Client: What chemical problem does this site pose?

Consultant: The target, a phage ABA sandwich domain-containing protein from Bacillaceae, mixes greasy aromatic rings with charged side chains and exposed backbone. A binder must cover the rings without stranding polar groups. Every structure and outcome here is computed, and none is measured.

Client: The target sequence is: MDYREVLARRVMGWRLQSAGKWFDSQEKRIIQGFDPSKNPEQADMLVQQLETFGFRYRQSGTYTVCFENEFHKICESGSSREEAITNAAYALAENEPVPSEWF

The starting design, an 80-residue minibinder, is: MSKRERVLSQVRAVLREWGEDDPDDVLVIIYPKSPDEVELIINIPGRTYAAIIPRIALRGGNVAEALREARRRGEYRLIN

Folding the sequences together gives this model.
Amino acid sequence: MDYREVLARRVMGWRLQSAGKWFDSQEKRIIQGFDPSKNPEQADMLVQQLETFGFRYRQSGTYTVCFENEFHKICESGSSREEAITNAAYALAENEPVPSEWF
Amino acid sequence: MSKRERVLSQVRAVLREWGEDDPDDVLVIIYPKSPDEVELIINIPGRTYAAIIPRIALRGGNVAEALREARRRGEYRLIN
Repeated sequence: MDYREVLARRVMGWRLQSAGKWFDSQEKRIIQGFDPSKNPEQADMLVQQLETFGFRYRQSGTYTVCFENEFHKICESGSSREEAITNAAYALAENEPVPSEWF
Repeated sequence: MSKRERVLSQVRAVLREWGEDDPDDVLVIIYPKSPDEVELIINIPGRTYAAIIPRIALRGGNVAEALREARRRGEYRLIN
């Protein structure tokens, strides 16, 4: 599955309506074209969504982005802020391992 | 298989049992709630749920039964 589809489905909770067209039932809007690694506004959508899930957005160094809370920390880098955000959100959406002390 | 993958698999199984669309598109986030309980944020297309289950359910591998019990107790709820 394409990483843009993973982010749209798993992070944003959108449904594919037709090729390149997503429906956001929470905000009752249509998103035409989702490519957050190349679109700052769409990268910010990922940040806002993860913040509603309880993550804190942090930027560390040049284009290193972390999403963290008391118990999870996912950090990724990219060649731009948008790419770093996208990489970190994708790593989280792929269900990065949690520390074994949680189990 | 990792412990996270076991938890995810059990969540997907329960979502499928309950008739949710696209249970494989689930994102699960786990928070400690207290020494004995955790909270799960369960996000699927169009719906976000919060569930409180015993921490031992994660260790015992019976997350599916814990979710069924949470639902019966009113501790599995839509939050969007």

Are the binder mutations V7M, L8I, D21Q and L27Y likely to make it stickier?

Consultant: No, likely less sticky. Originally V7 rests on target F103, L8 on N95, and L27 on R10, F53 and L92, while D21 pairs with target R15. Glutamine cannot keep that salt bridge, but the variant has no reliable pose to show which mutation matters.

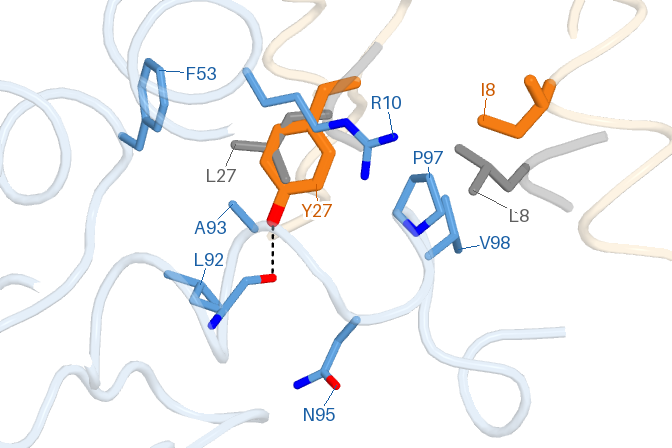
L27Y and L8I near target R10, F53, L92 and N95, with old side chains gray, new ones orange and target residues blue. The close-ups each come from a single predicted structure, whose polar contacts are dashed; the discussion ignores those that don't recur across predictions.

Client: Is R55W likely to harm binding?

Consultant: Yes, likely very harmful. R55, in the binder's second helix, only grazes target W102, and with tryptophan no dependable complex emerges. So slight a contact does not explain the loss.

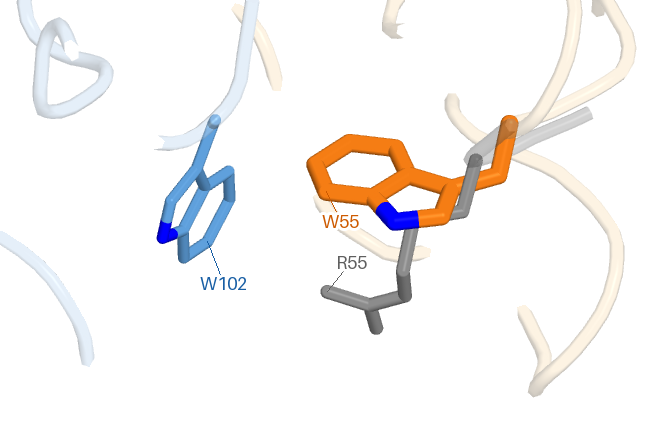
R55W beside target W102.

Client: What do L27R and T48I do to complex formation?

Consultant: It is predicted to be disfavoured. T48, on the binder's third strand, just brushes target F53. Arginine at 27, on the first strand, would bring positive charge beside target R10 and a greasy patch. That may be the trouble, though the pose is uncertain.

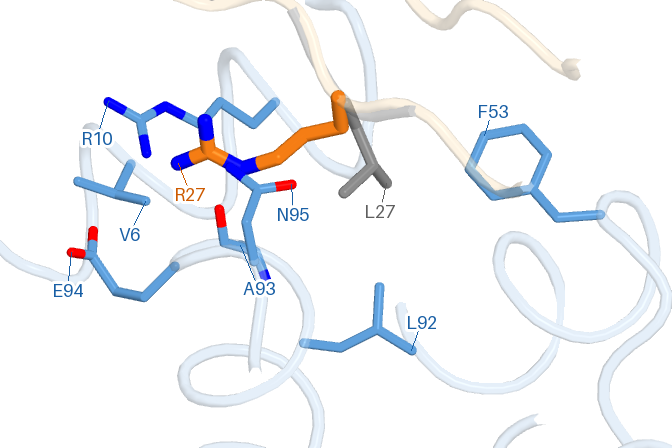
L27R overlaid on the starting pose, near target R10, F53 and L92.

Client: Are L27Y, Y31M, R59P and N80Y tolerated?

Consultant: No, predicted affinity falls, and the pose is unresolved. Besides altering L27, this removes the hydroxyl with which Y31 can bond to target F53's backbone. Proline could distort the helix where R59 meets target F103, and N80's contact with target Q26 may change too.

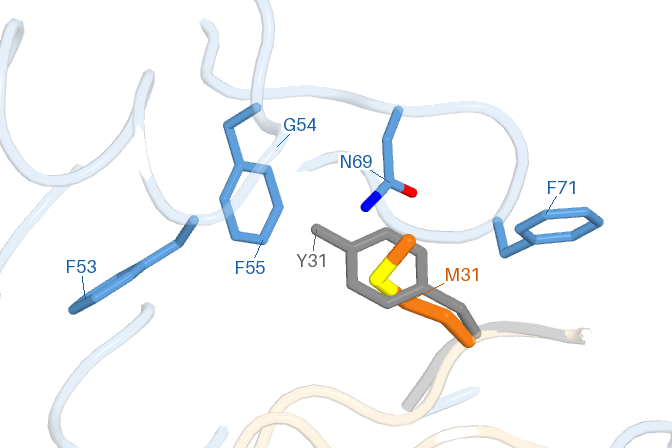
Y31M overlaid on the starting pose, near target F53, G54 and N69.

Client: What is the expected effect of R12E and P32W?

Consultant: They are expected to diminish binding greatly. Glutamate should relieve the repulsion between binder R12 and target R10, while tryptophan replaces a proline lying against target F71 and W102. Without a trustworthy pose, neither can be singled out.

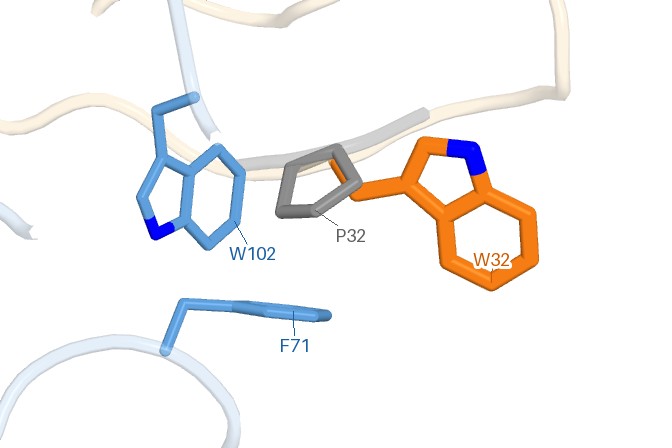
P32W overlaid on the starting pose, near target F71 and W102.

Client: Is the K3R, R4K variant a weaker or stronger partner?

Consultant: Neither, by prediction. Both first-helix positions stay positive, and residue 3 still leans on target F103. R4 hydrogen-bonds to target N95 and E96; lysine bonds to the backbone of E94 and N95 and forms a salt bridge with E96, apparently an even trade.

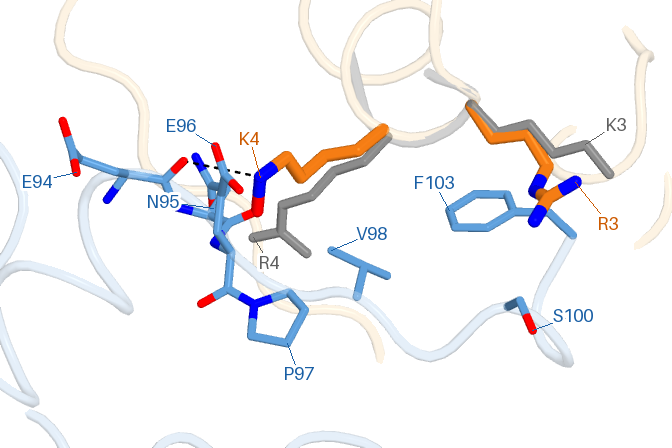
R4K and K3R near target N95, E96 and F103.

Client: Are R4H, L27I, I30S and I44T likely to make it stickier?

Consultant: No, likely far less sticky, with no convincing pose. Histidine may fall short of R4's partners, and isoleucine reshapes L27's packing. Serine could keep I30's backbone bond to target H72, and I44 hardly reaches target G13. The cause remains open.

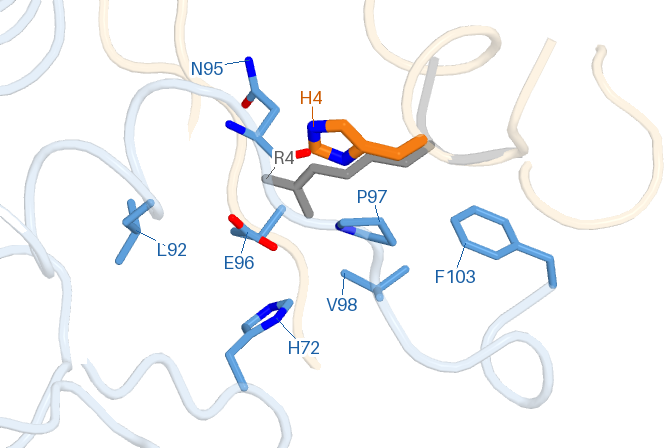
R4H overlaid on the starting pose, near target N95 and E96.

Client: Are I30Q and L58M likely to be harmful?

Consultant: No, likely neutral. Residue 30 keeps its backbone bond to target H72, adds one to N69 and touches F71. Methionine at 58 reaches target W102 as well as F103. These extra contacts bring no clear gain.

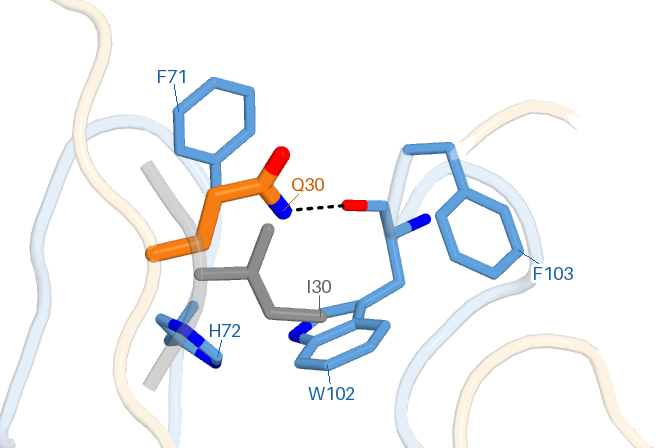
I30Q near target F71, H72, W102 and F103.

Client: How do L8Q and R55S affect complex formation?

Consultant: It is predicted to be disfavoured, so the starting design remains the current lead. Residue 8 shifts from target N95 to E96, and serine, like R55, only skims target W102. Binder Y31 also moves from target N69 to H72, suggesting a less favourable seating.

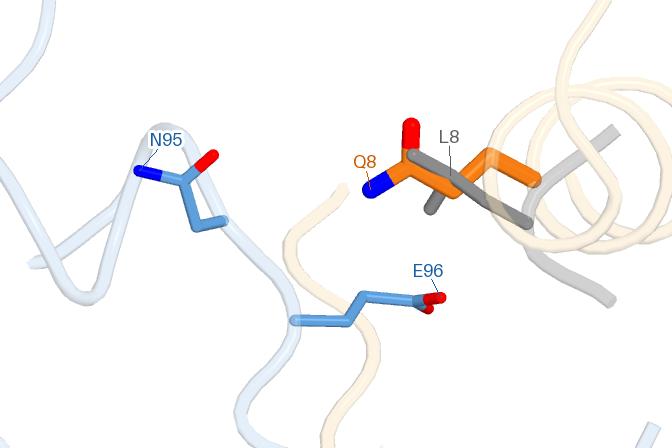
L8Q near target N95 and E96.

Client: Are R4A, V7R, Y31N and N80Q tolerated?

Consultant: Yes, and predicted affinity improves greatly, making this the current lead. Alanine gives up R4's hydrogen bonds, and R7 finds no lasting partner where V7 met target F103. N31 keeps tyrosine's bond to target F53's backbone and adds one to N69, while Q80 now hydrogen-bonds to target Q26. Binder D25 also gains a salt bridge to target R10, and I30 a backbone bond to N69. A smaller polar residue at 31 may seat the strand better, but this variant cannot assign credit.

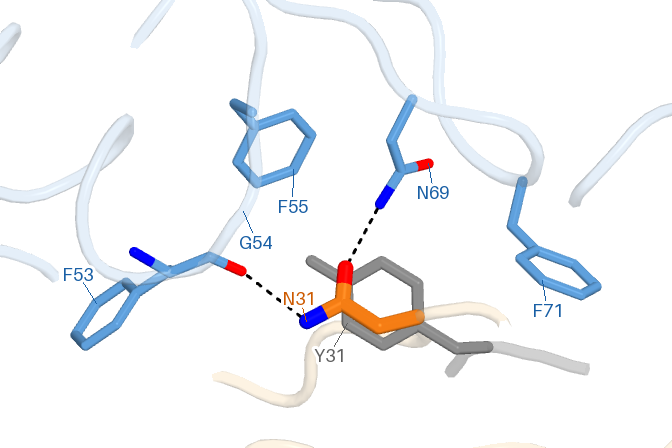
Y31N near target F53, G54 and N69.

Client: What is the expected effect of P32Q?

Consultant: It is expected to enhance binding and joins the current lead. Both residues lie against target E70 and F71, and binder R55 now reaches F71 too. Replacing the rigid proline may let the end of the strand settle.

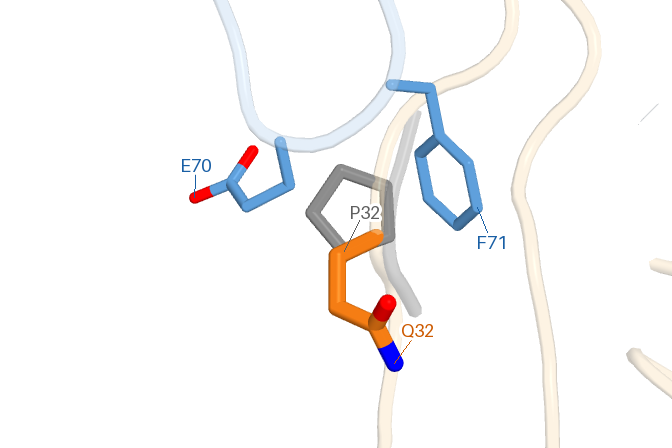
P32Q beside target E70 and F71.

Client: Is the L8H, Q32W variant weaker or stronger?

Consultant: Apparently neither, in the predictions. Histidine loses L8's contact with target N95, while tryptophan still covers target E70 and F71. Position 32 evidently has room for a large ring in this design.

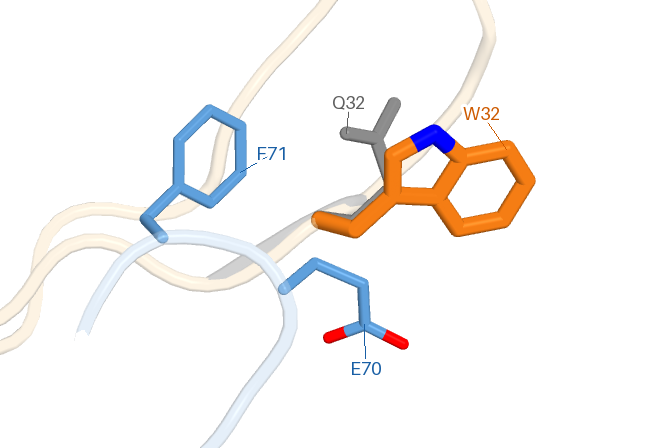
Q32W beside target E70 and F71.

Client: Are D22S and L58F likely to make it stickier?

Consultant: No, likely unchanged. Serine drops a loop salt bridge to target R15, phenylalanine loses L58's contact with target W102, and binder D25 releases target R10. Those contacts seem dispensable, unless I30's new contact with target V98 compensates.

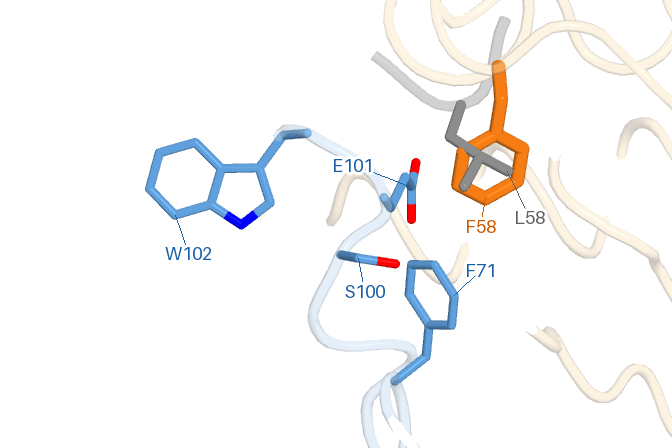
L58F near target F71 and W102.

Client: Are P35E and G60E likely to be harmful?

Consultant: No, likely beneficial, and both enter the current lead. Neither position holds the target steadily, before or after. However, binder R7 now hydrogen-bonds to target S100 and V98's backbone, and I30 reaches F103. The effect is presumably indirect, perhaps through a steadier second helix once glycine is replaced.

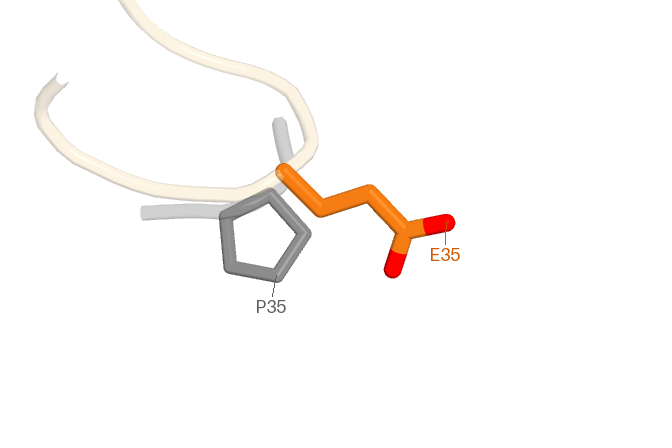
P35E, with no target residue close enough to draw.

Client: What does I30Q alone now do to complex formation?

Consultant: It is predicted to be disfavoured. Isoleucine nestles among target F71, H72, V98 and F103. Glutamine keeps the backbone bonds and adds bonds to target E101 and W102, but of that packing retains only F71, and binder R7 loses its bonds to V98 and S100. The earlier neutral result came alongside L58M, before residue 30 had this greasy packing to lose.

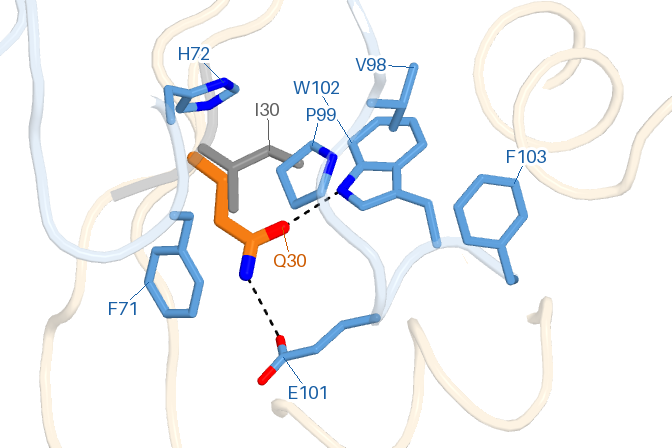
I30Q near target F71, H72, V98 and F103.

Client: Is N31Y tolerated?

Consultant: No, predicted affinity drops sharply. Asparagine hydrogen-bonds to target N69 and F53's backbone, whereas the restored tyrosine makes only glancing contacts, and binder I30 slips off target H72. This isolates position 31 and suggests Y31N contributed to the earlier gain.

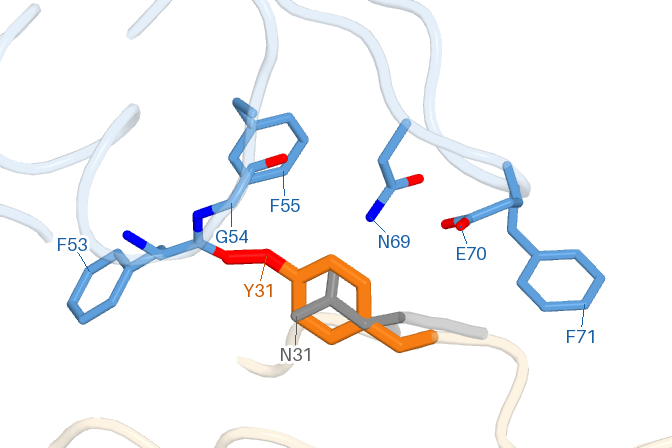
N31Y near target F53, N69, E70 and F71.

Client: What is the expected effect of D25N and I41V?

Consultant: They are expected to have no real effect. Asparagine trades salt bridges with target R9 and R10 for packing on both and a hydrogen bond to R10, so charge seems optional there. Valine, on the second strand, still touches target F53 as isoleucine does.

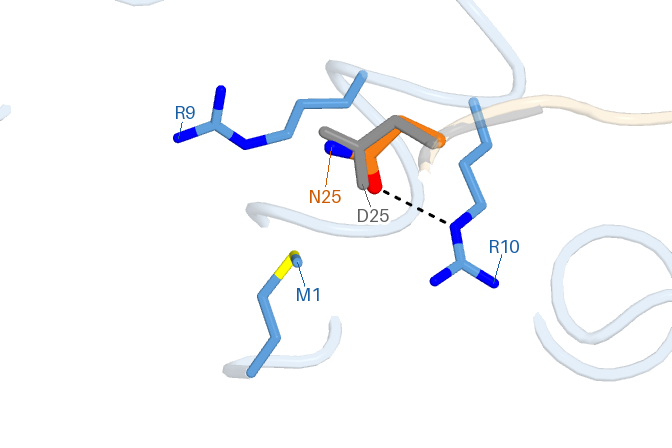
D25N near target R9 and R10.

Client: Is the A4R, R7V, T48V, R59D variant weaker or stronger?

Consultant: Much weaker, the predictions suggest. R4 regains bonds around target N95 and V48 meets F53, but V7 forfeits the bonds to V98 and S100, and D59 leaves F103. Binder D21 and D22 also release target R15, and V28 loses its backbone bond to N95. The blame cannot be divided.

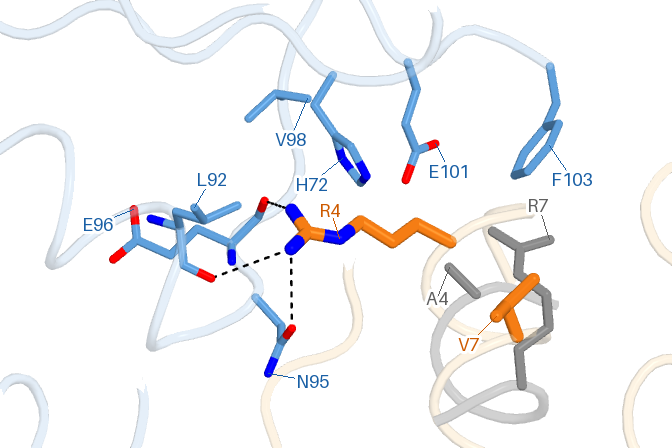
A4R and R7V near target N95, E96 and V98.

Client: Which design comes out best?

Consultant: The one carrying R4A, V7R, Y31N, P32Q, P35E, G60E and N80Q, predicted to bind far better than the start and in a well-defined pose.

Its sequence is: MSKAERRLSQVRAVLREWGEDDPDDVLVIINQKSEDEVELIINIPGRTYAAIIPRIALREGNVAEALREARRRGEYRLIQ

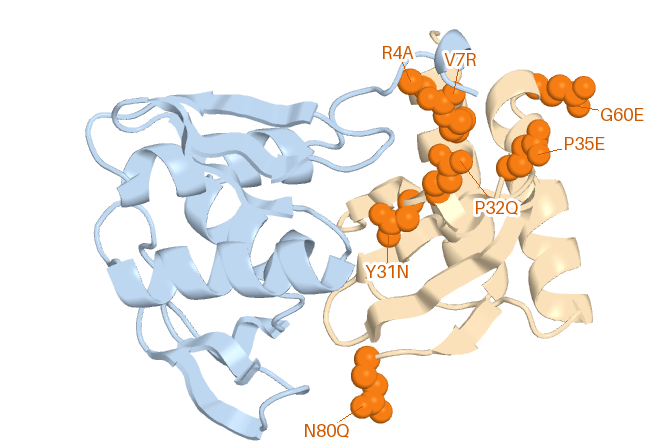
The final complex, with the target pale blue, the binder pale orange and side chains that differ from the start as orange spheres.

Client: What does this target want from a binder?

Consultant: The predictions favor an interface built around the binder's first strand, with backbone bonds to target N69, H72 and N95. Single mutations support a compact hydrogen-bonding asparagine at 31, a greasy isoleucine at 30 and glutamine over proline at 32.

Binder L27, I29 and I41 cover target F53. Every variant changing L27 is predicted to bind worse, though always alongside other mutations. The favored design also has R7 bonding to target V98 and S100, R55 against F71 and F103, and an acidic loop facing R9, R10 and R15, where individual salt bridges appear expendable.

The predictions argue against tyrosine at 31, tryptophan at 55, and trading well-developed hydrophobic packing at 30 for extra hydrogen bonds.